# Mutating an antibody Fv against a cupin barrel protein

The surface this antibody covers centres on a run of strand and loop, with a short piece of helix at one side. It offers exposed methionines, leucines and aromatic rings, some accessible backbone, and several positive charges. It belongs to a Cupin 2 conserved barrel domain-containing protein from Chloroflexota.

Target sequence: MAIRELPVAITHWQGSQHPSLSTIMGIMKNEGLRPYMWSTLPNHRYGIRTHNYDKTLFVIDGTLEIHLPDSNKIVHLRSGDRITIPASVRHMTVVGATGAKCVEASIQRTRRRQ

Starting Fv: VH: QVQLQESGPGLVKPSETLSLTCTVSGFSVRYQSLHWVRQAPGKGLEWLGVINGGGNALYNTPFTSRLTISVDTSKNQFSLKLSSVTAADTAVYYCARDDKGQMGHWGQGTLVTVSS VL: EIVLTQSPDFQSVTPKEKVTITCRASQSIYDNLHWYQQKPDQSPKLLIKHADELASGIPSRFSGSGSGTDFTLTINSLEAEDAATYYCQQPLEYPWTFGQGTKLEIK

Modelled complex:
């Protein structure tokens, strides 16, 4: 199957202030998602992985790089940025030098329409 | 197939350094974070700290001056050192793998007794 | 630091009964609450993740509920093997913290 959906969906934060955890949780709950927060240490590297669901993630604090080996792209995320990674997309996450705090949720409807 | 096992001396004298190793299999320490948790006899669970495969660690506040957590990627091992121990440090010590914010895989635990 | 307070500290229960254990967080942790079961002389075992999701291999008599600051672990129709100490734990902020534990005994 060709990777014509290689792109992830990215939204950059446009607000004048750092997003709060409560603001981000509210956004995702209003979308009908079940978000949860996680934190990770500086420079942590998550190995290449896929998932059988669509994943959406906000960066609350710190930075992430999302490496997309099948498209040879690297996405840089900072506080307030959001990425949605479709099911079956291979990716590797690299945490920035100051660590990261993120809010993540699964999107239950994406695979049913395709 | 994921396994973690704590090892080290069961008896440590007061004022000395407690030293433990967590040997893991079924995964590479390079891509994982590991937590240390302890439990004094008859008491609850106490989180000590976390380390990633790159050697970056964070410690619970009471332990910042005495605790060192380290990683050896060539041996696929994590280690813990707690200096200046007292009887209050007598506990079962656990290592646990971080599974996306969950401690889903735990070692068996090892009892360390601090006594003269 | 986020403090988790469990209730009760101890409960003596009869098999087949419904058992409810609560955990209250000192500030909102949303759904970021895990439950662990620890049987005598054993390591803790992940039971419920994200407040209401059963961990792999956990019997359906266990369930979790709640969000924000108030969380509940429920055991429907208790079995003798469920005699254990139960801990809630938050992974939202470092330092990670546990509740003080709730010990269930059969009788």
């Amino acid at each position: 199957m060709a990777i014509r959906e290689l792109p992830v969906a990215i939204t950059h934060w446009q607000g004048s202030q750092h997003p709060s955890l409560s603001t981000i949780m509210g956004i995702m709950k209003n979308e009908g998602l079940r978000p949860y927060m996680w934190s990770t240490l500086p420079n942590h590297r998550y190995g290449i992985r896929t998932h059988n669901y669509d994943k959406t993630l906000f960066v609350i604090d710190g930075t992430l790089e999302i490496h997309l080996p099948d498209s040879n792209k690297i996405v840089h995320l900072r506080s307030g940025d959001r990425i949605t990674i479709p099911a079956s997309v291979r990716h590797m996450t690299v945490v920035g030098a100051t660590g990261a705090k993120c809010v993540e949720a699964s999107i239950q409807r994406t695979r049913r329409r395709q | 197939q994921v396994q973690l096992q704590e090892s080290g001396p069961g008896l440590v004298k007061p004022s000395e350094t407690l030293s433990l190793t967590c040997t893991v299999s079924g995964f590479s320490v390079r891509y994982q974070s590991l937590h240390w948790v302890r439990q004094a006899p008859g008491k609850g669970l106490e989180w000590l700290g976390v380390i990633n495969g790159g050697g970056n660690a964070l410690y619970n506040t009471p332990f910042t001056s005495r605790l060192t957590i380290s990683v050896d990627t060539s041996k696929n091992q994590f280690s813990l050192k707690l200096s200046s121990v007292t009887a209050a440090d007598t506990a079962v010590y656990y290592c646990a793998r971080d599974d996306k914010g969950q401690m889903g895989h735990w070692g068996q635990g090892t009892l360390v007794t601090v006594s003269s | 630091e986020i403090v988790l307070t469990q209730s009760p500290d101890f409960q003596s229960v009869t098999p087949k009964e419904k058992v409810t254990i609560t955990c209250r967080a000192s500030q909102s942790i949303y759904d970021n609450l895990h439950w662990y079961q620890q049987k005598p002389d054993q390591s803790p075992k992940l039971l419920i993740k994200h407040a209401d999701e059963l961990a792999s291999g956990i019997p359906s008599r266990f369930s979790g509920s709640g969000s924000g600051t108030d969380f509940t672990l429920t055991i429907n129709s208790l079995e003798a093997e469920d005699a254990a100490t139960y801990y809630c734990q938050q992974p939202l902020e470092y330092p990670w913290t546990f509740g003080q534990g709730t010990k269930l005994e059969i009788k």

The structures and outcomes here are computed predictions, not laboratory measurements. Numbering runs sequentially along each chain, and residues marked heavy or light are the antibody's. Each mutant is made from the best design so far and compared with it.

## Light leucine 92 to phenylalanine

Light Leu92, in CDR-L3, rests against target Met37. For this binder, phenylalanine is predicted to help binding, and it is carried forward. The ring keeps Met37 and also reaches target Leu21, so the gain probably comes from bridging two hydrophobic side chains.

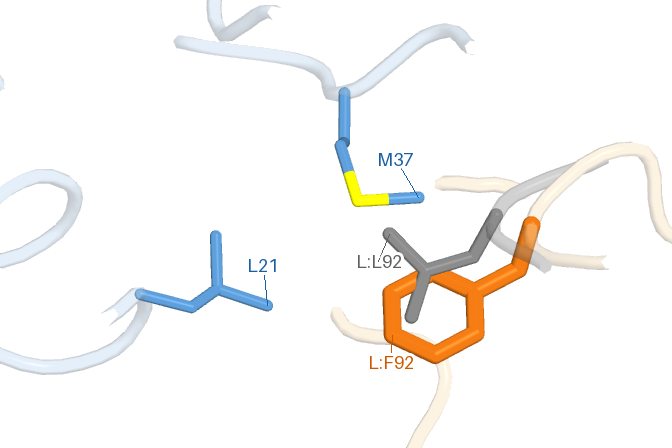
Light leucine 92 to phenylalanine, with the old side chain gray, the new one orange, and target Leu21 and Met37 blue. In every panel, a dashed line is a polar contact in that particular model; only those that persist from model to model count as bonds in the text.

## Heavy isoleucine 51 to leucine

Heavy Ile51, in CDR-H2, only grazes target Leu41. Leucine is expected to weaken the complex greatly, so isoleucine stays. The mutant has no reliable placement on the target. So slight a contact cannot explain this; perhaps the branching of isoleucine supports the loop's shape.

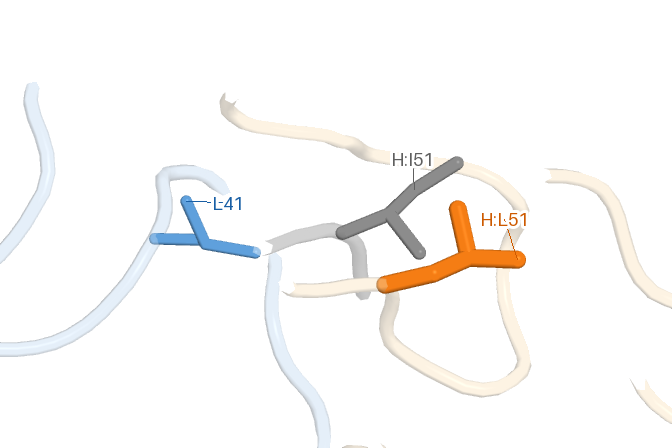
Heavy isoleucine 51 to leucine, beside target Leu41.

## Heavy asparagine 52 to phenylalanine

Heavy Asn52, also in CDR-H2, sits against target Leu41 and His44 and hydrogen-bonds to the backbone of target Pro42. The prediction for phenylalanine is far worse, and it is dropped. No dependable binding arrangement emerges. The ring cannot make the amide's hydrogen bond and may also crowd the site.

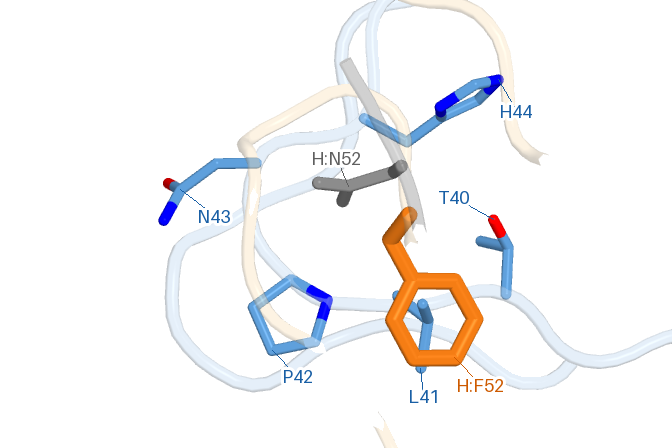
Heavy asparagine 52 to phenylalanine, laid onto the earlier design's pose, with target Thr40 through His44.

## Heavy tyrosine 31 to glutamate

Heavy Tyr31, in CDR-H1, lies on target Arg45 and Gly47. Against the target, the glutamate mutant is predicted to do far worse than the best design so far, so tyrosine stays. The mutant's position is uncertain. A negative charge near the arginine apparently cannot replace a broad ring covering this surface.

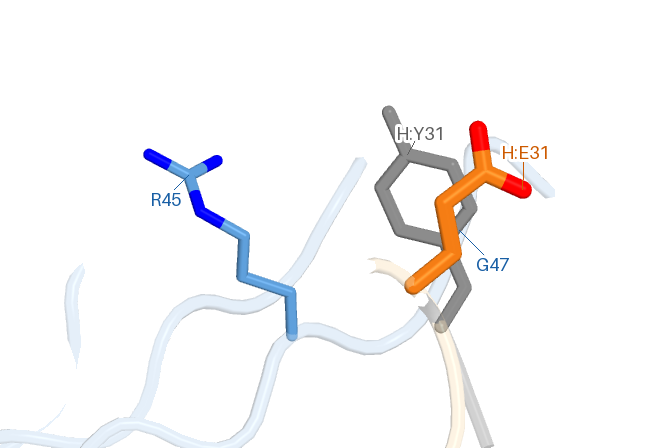
Heavy tyrosine 31 to glutamate, with target Arg45 and Gly47.

## Light tyrosine 30 to asparagine

Light Tyr30, in CDR-L1, covers Leu21 and Met25 on the target's helix. As modelled, asparagine makes the binder about as sticky as before, and it is not kept. It touches only Leu21. Elsewhere, heavy Asn56 loses its packing against target Pro42, and light Asn32 its hydrogen bond to target Met37. The contacts do not explain why these losses are tolerated.

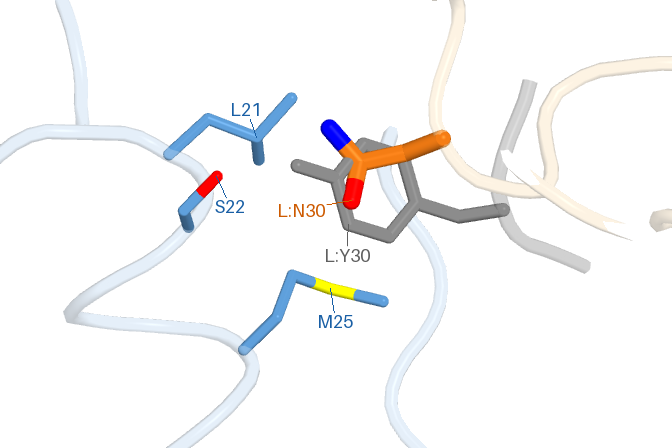
Light tyrosine 30 to asparagine, with target Leu21, Ser22 and Met25.

## Light histidine 50 to isoleucine

Light His50, in CDR-L2, leans on target Tyr36. Isoleucine is predicted to leave binding essentially unchanged, and histidine remains. The new side chain meets the same tyrosine, suggesting that simple packing is enough here.

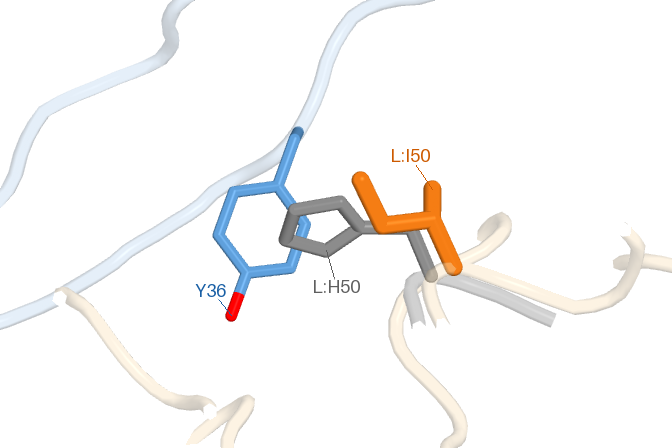
Light histidine 50 to isoleucine, beside target Tyr36.

## Heavy asparagine 52 to serine

This mutation shortens heavy Asn52, which contacts target Leu41, His44 and the Pro42 backbone. Serine is predicted to hinder binding severely and is discarded. The complex cannot be modelled with confidence. Since both a large ring and a small polar group fare badly, the site probably needs asparagine's particular reach and hydrogen-bond geometry.

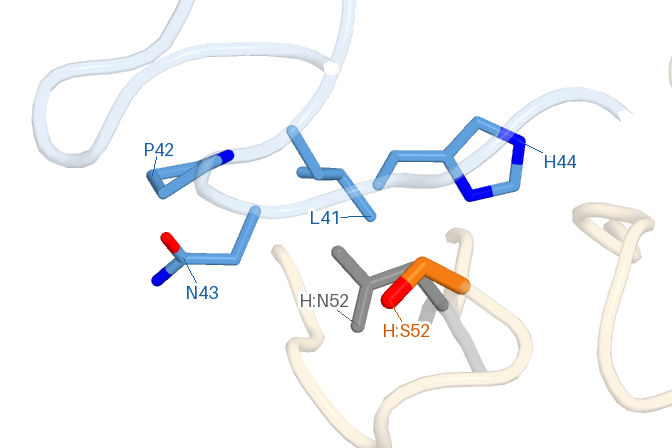
Heavy asparagine 52 to serine, with target Leu41, Pro42, Asn43 and His44.

## Light tyrosine 94 to serine

Light Tyr94, in CDR-L3, brushes target Ser39, Thr40 and Leu41. Serine is expected to leave the complex about as strong, and tyrosine stays. Serine makes no consistent target contact, so the ring's glancing contacts probably contribute little.

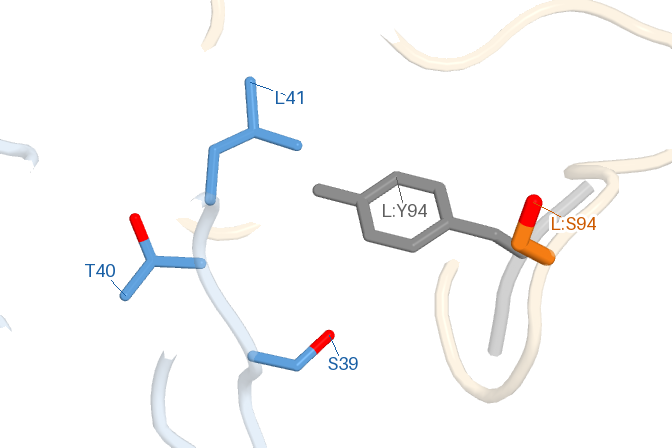
Light tyrosine 94 to serine, with target Ser39, Thr40 and Leu41.

## Heavy arginine 30 to lysine

Heavy Arg30, in CDR-H1, just reaches target Arg45. The computed verdict on lysine is no real difference, so arginine remains. Lysine keeps both the positive charge and the marginal contact, which likely explains the tie.

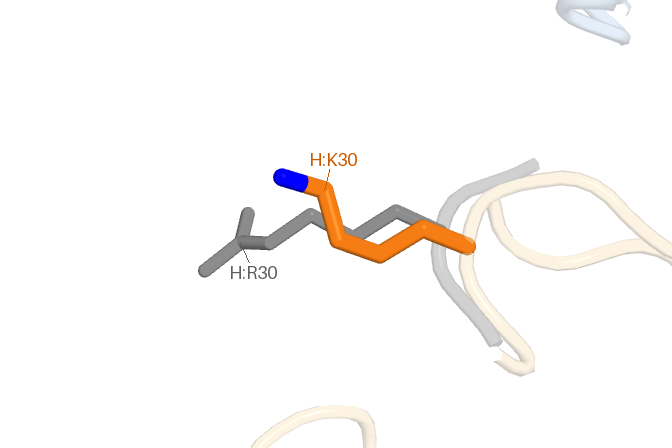
Heavy arginine 30 to lysine, with no target residue close enough to draw.

## Heavy serine 33 to glycine

Heavy Ser33, in CDR-H1, makes only faint contact with target His44. The glycine mutant is predicted to fall far below the best design so far, and serine stays. No trustworthy pose is found. The contact alone does not account for this, though glycine may make the loop too flexible.

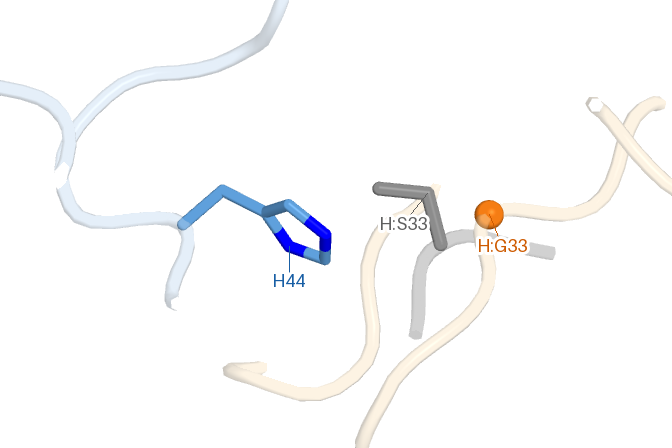
Heavy serine 33 to glycine, beside target His44.

## Light aspartate 31 to leucine

Light Asp31, in CDR-L1, skims target Pro35. As modelled, leucine makes the binder much stickier, and it is carried forward. It lies against target Arg34. Light Asn32 gains packing with target Tyr36, while heavy Asn56 replaces heavy Val50 against target Leu41. Arginine has a hydrocarbon stem as well as a charged tip, and with light Asp52 already pairing with that charge, a nonpolar neighbour may be more useful than a second carboxylate.

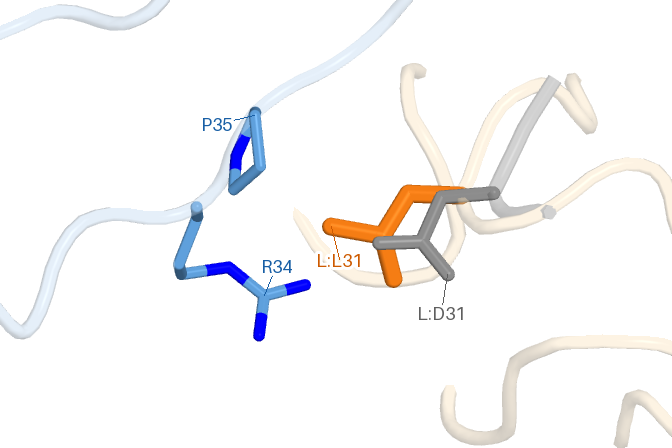
Light aspartate 31 to leucine, with target Arg34 and Pro35.

## Light asparagine 32 to alanine

Light Asn32, in CDR-L1, now nestles against target Tyr36 and Met37 and hydrogen-bonds to the Met37 backbone. Alanine is predicted to weaken binding sharply and is rejected. It scarcely reaches Met37, and target Leu41 exchanges heavy Asn56 for heavy Val50 and light Tyr94. Losing packing and hydrogen bond together is the likely cost, since the bond disappeared without penalty in the light Asn30 mutant.

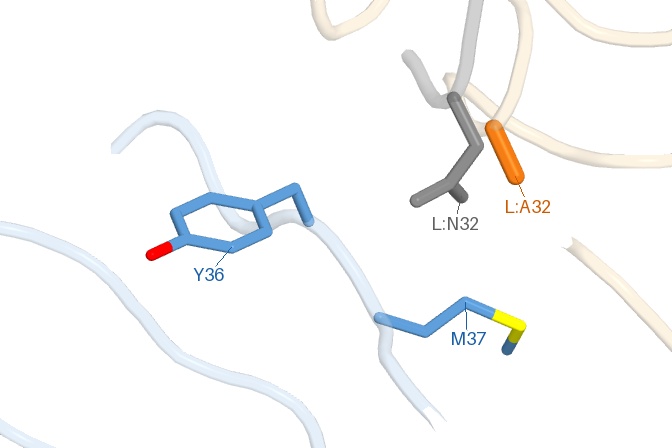
Light asparagine 32 to alanine, with target Tyr36 and Met37.

## Light tyrosine 30 to valine

Light Tyr30 still spans target Leu21 and Met25. For this binder, valine is predicted to hinder binding greatly, so tyrosine stays. Valine retains only Met25. Heavy Asn56 loses its hydrogen bond to target Pro42 and yields target Leu41 to heavy Val50. Asparagine kept Leu21 and was tolerated, so that contact, or valine's branching near the backbone, may matter more than the missing ring. The comparison is imperfect, because neighbouring light residue 31 differs between the two mutants.

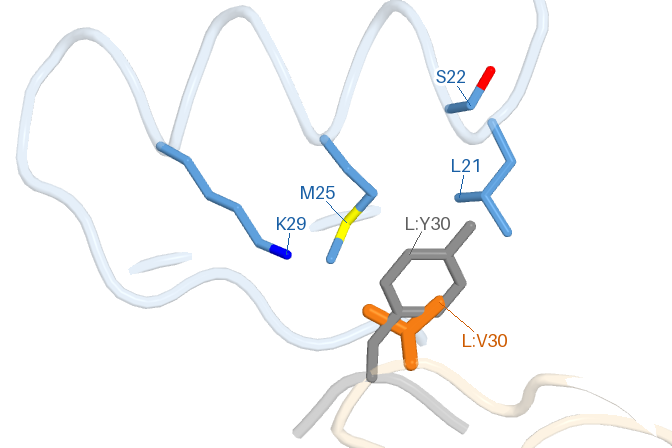
Light tyrosine 30 to valine, with target Leu21, Ser22, Met25 and Lys29.

## Heavy aspartate 99 to glutamine

Heavy Asp99, in CDR-H3, forms a salt bridge with target Arg49. Glutamine is expected to leave the strength of the complex about the same, and aspartate remains. Glutamine finds no lasting target contact. The bridge may only just repay the cost of taking its charges out of water.

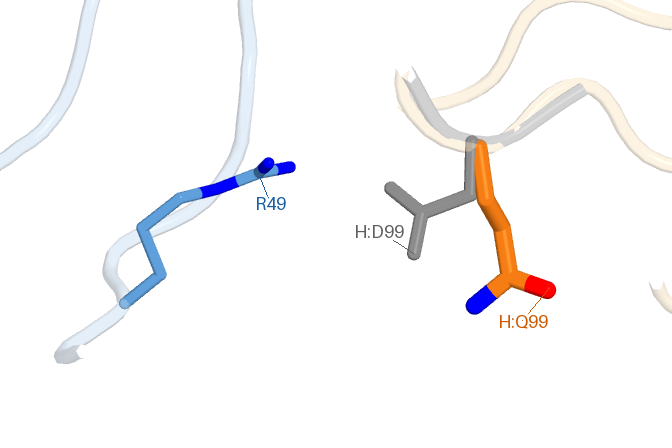
Heavy aspartate 99 to glutamine, beside target Arg49.

## Heavy glycine 54 to alanine

Heavy Gly54, in CDR-H2, has no regular contact with the target. The prediction for alanine is better, and it is carried forward. Alanine meets target Asn43, while heavy Asn56 lets go of target Leu41. The methyl group probably fills a small gap and may also steady the loop.

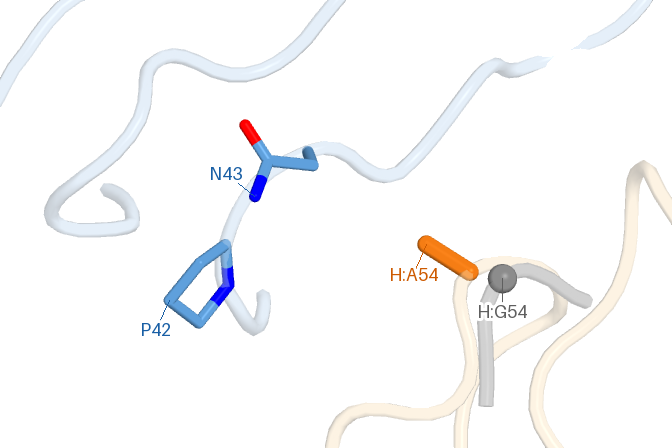
Heavy glycine 54 to alanine, with target Pro42 and Asn43.

## Heavy leucine 58 to valine

Heavy Leu58, in CDR-H2, presses against target Leu41. The valine mutant is predicted to perform on par with the best design so far, and leucine stays. Valine still reaches Leu41, so either hydrophobic side chain seems adequate.

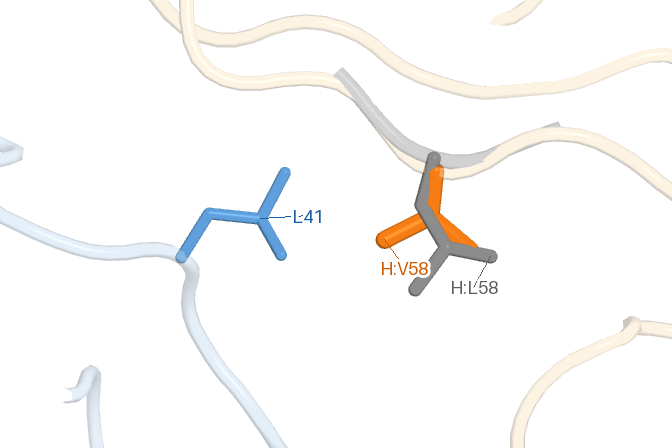
Heavy leucine 58 to valine, beside target Leu41.

## The final design and what the target wants

The best design overall combines light leucine 92 to phenylalanine, light aspartate 31 to leucine and heavy glycine 54 to alanine. It is predicted to bind far better than the start, with a confidently modelled interface.

Final Fv: VH: QVQLQESGPGLVKPSETLSLTCTVSGFSVRYQSLHWVRQAPGKGLEWLGVINGAGNALYNTPFTSRLTISVDTSKNQFSLKLSSVTAADTAVYYCARDDKGQMGHWGQGTLVTVSS VL: EIVLTQSPDFQSVTPKEKVTITCRASQSIYLNLHWYQQKPDQSPKLLIKHADELASGIPSRFSGSGSGTDFTLTINSLEAEDAATYYCQQPFEYPWTFGQGTKLEIK

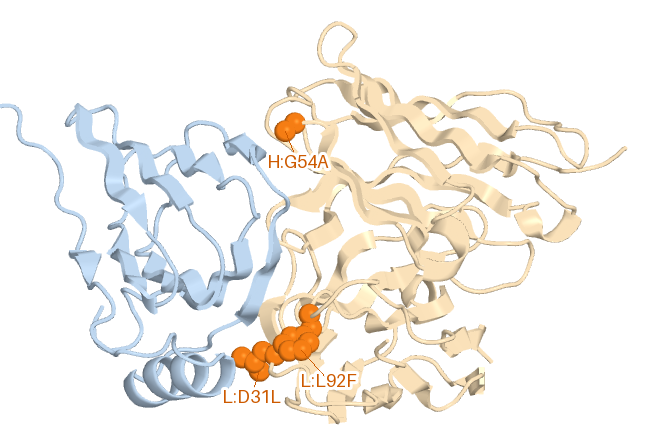
The whole final complex, with the target pale blue, the binder pale orange, and side chains that differ from the start as orange spheres.

On the light chain, the predictions favor nonpolar coverage: an aromatic ring at 92 across target Leu21 and Met37, and leucine at 31 against target Arg34, whose charge pairs with light Asp52. They also favor light Asn32 for its packing and backbone hydrogen bond at target Met37, and a residue at light 30 that reaches target Leu21.

On the heavy chain, they favor a close fit from target Leu41 to Gly47. Heavy Tyr31 supplies a ring over target Arg45 and Gly47, heavy Asn52 hydrogen-bonds to the backbone of target Leu41 and Pro42, and heavy Ala54 adds a methyl against target Asn43. Heavy Asn56 also bonds to the Pro42 backbone and heavy Lys100 pairs with target Glu104, though neither is tested by mutation.

Light 50 and 94 and heavy 30, 58 and 99 each tolerate the one replacement tried. The predictions argue against valine at light 30, alanine at light 32, glutamate at heavy 31, and phenylalanine or serine at heavy 52. They also favor keeping heavy Ile51 and Ser33, which hardly contact the target but may hold their loops in shape.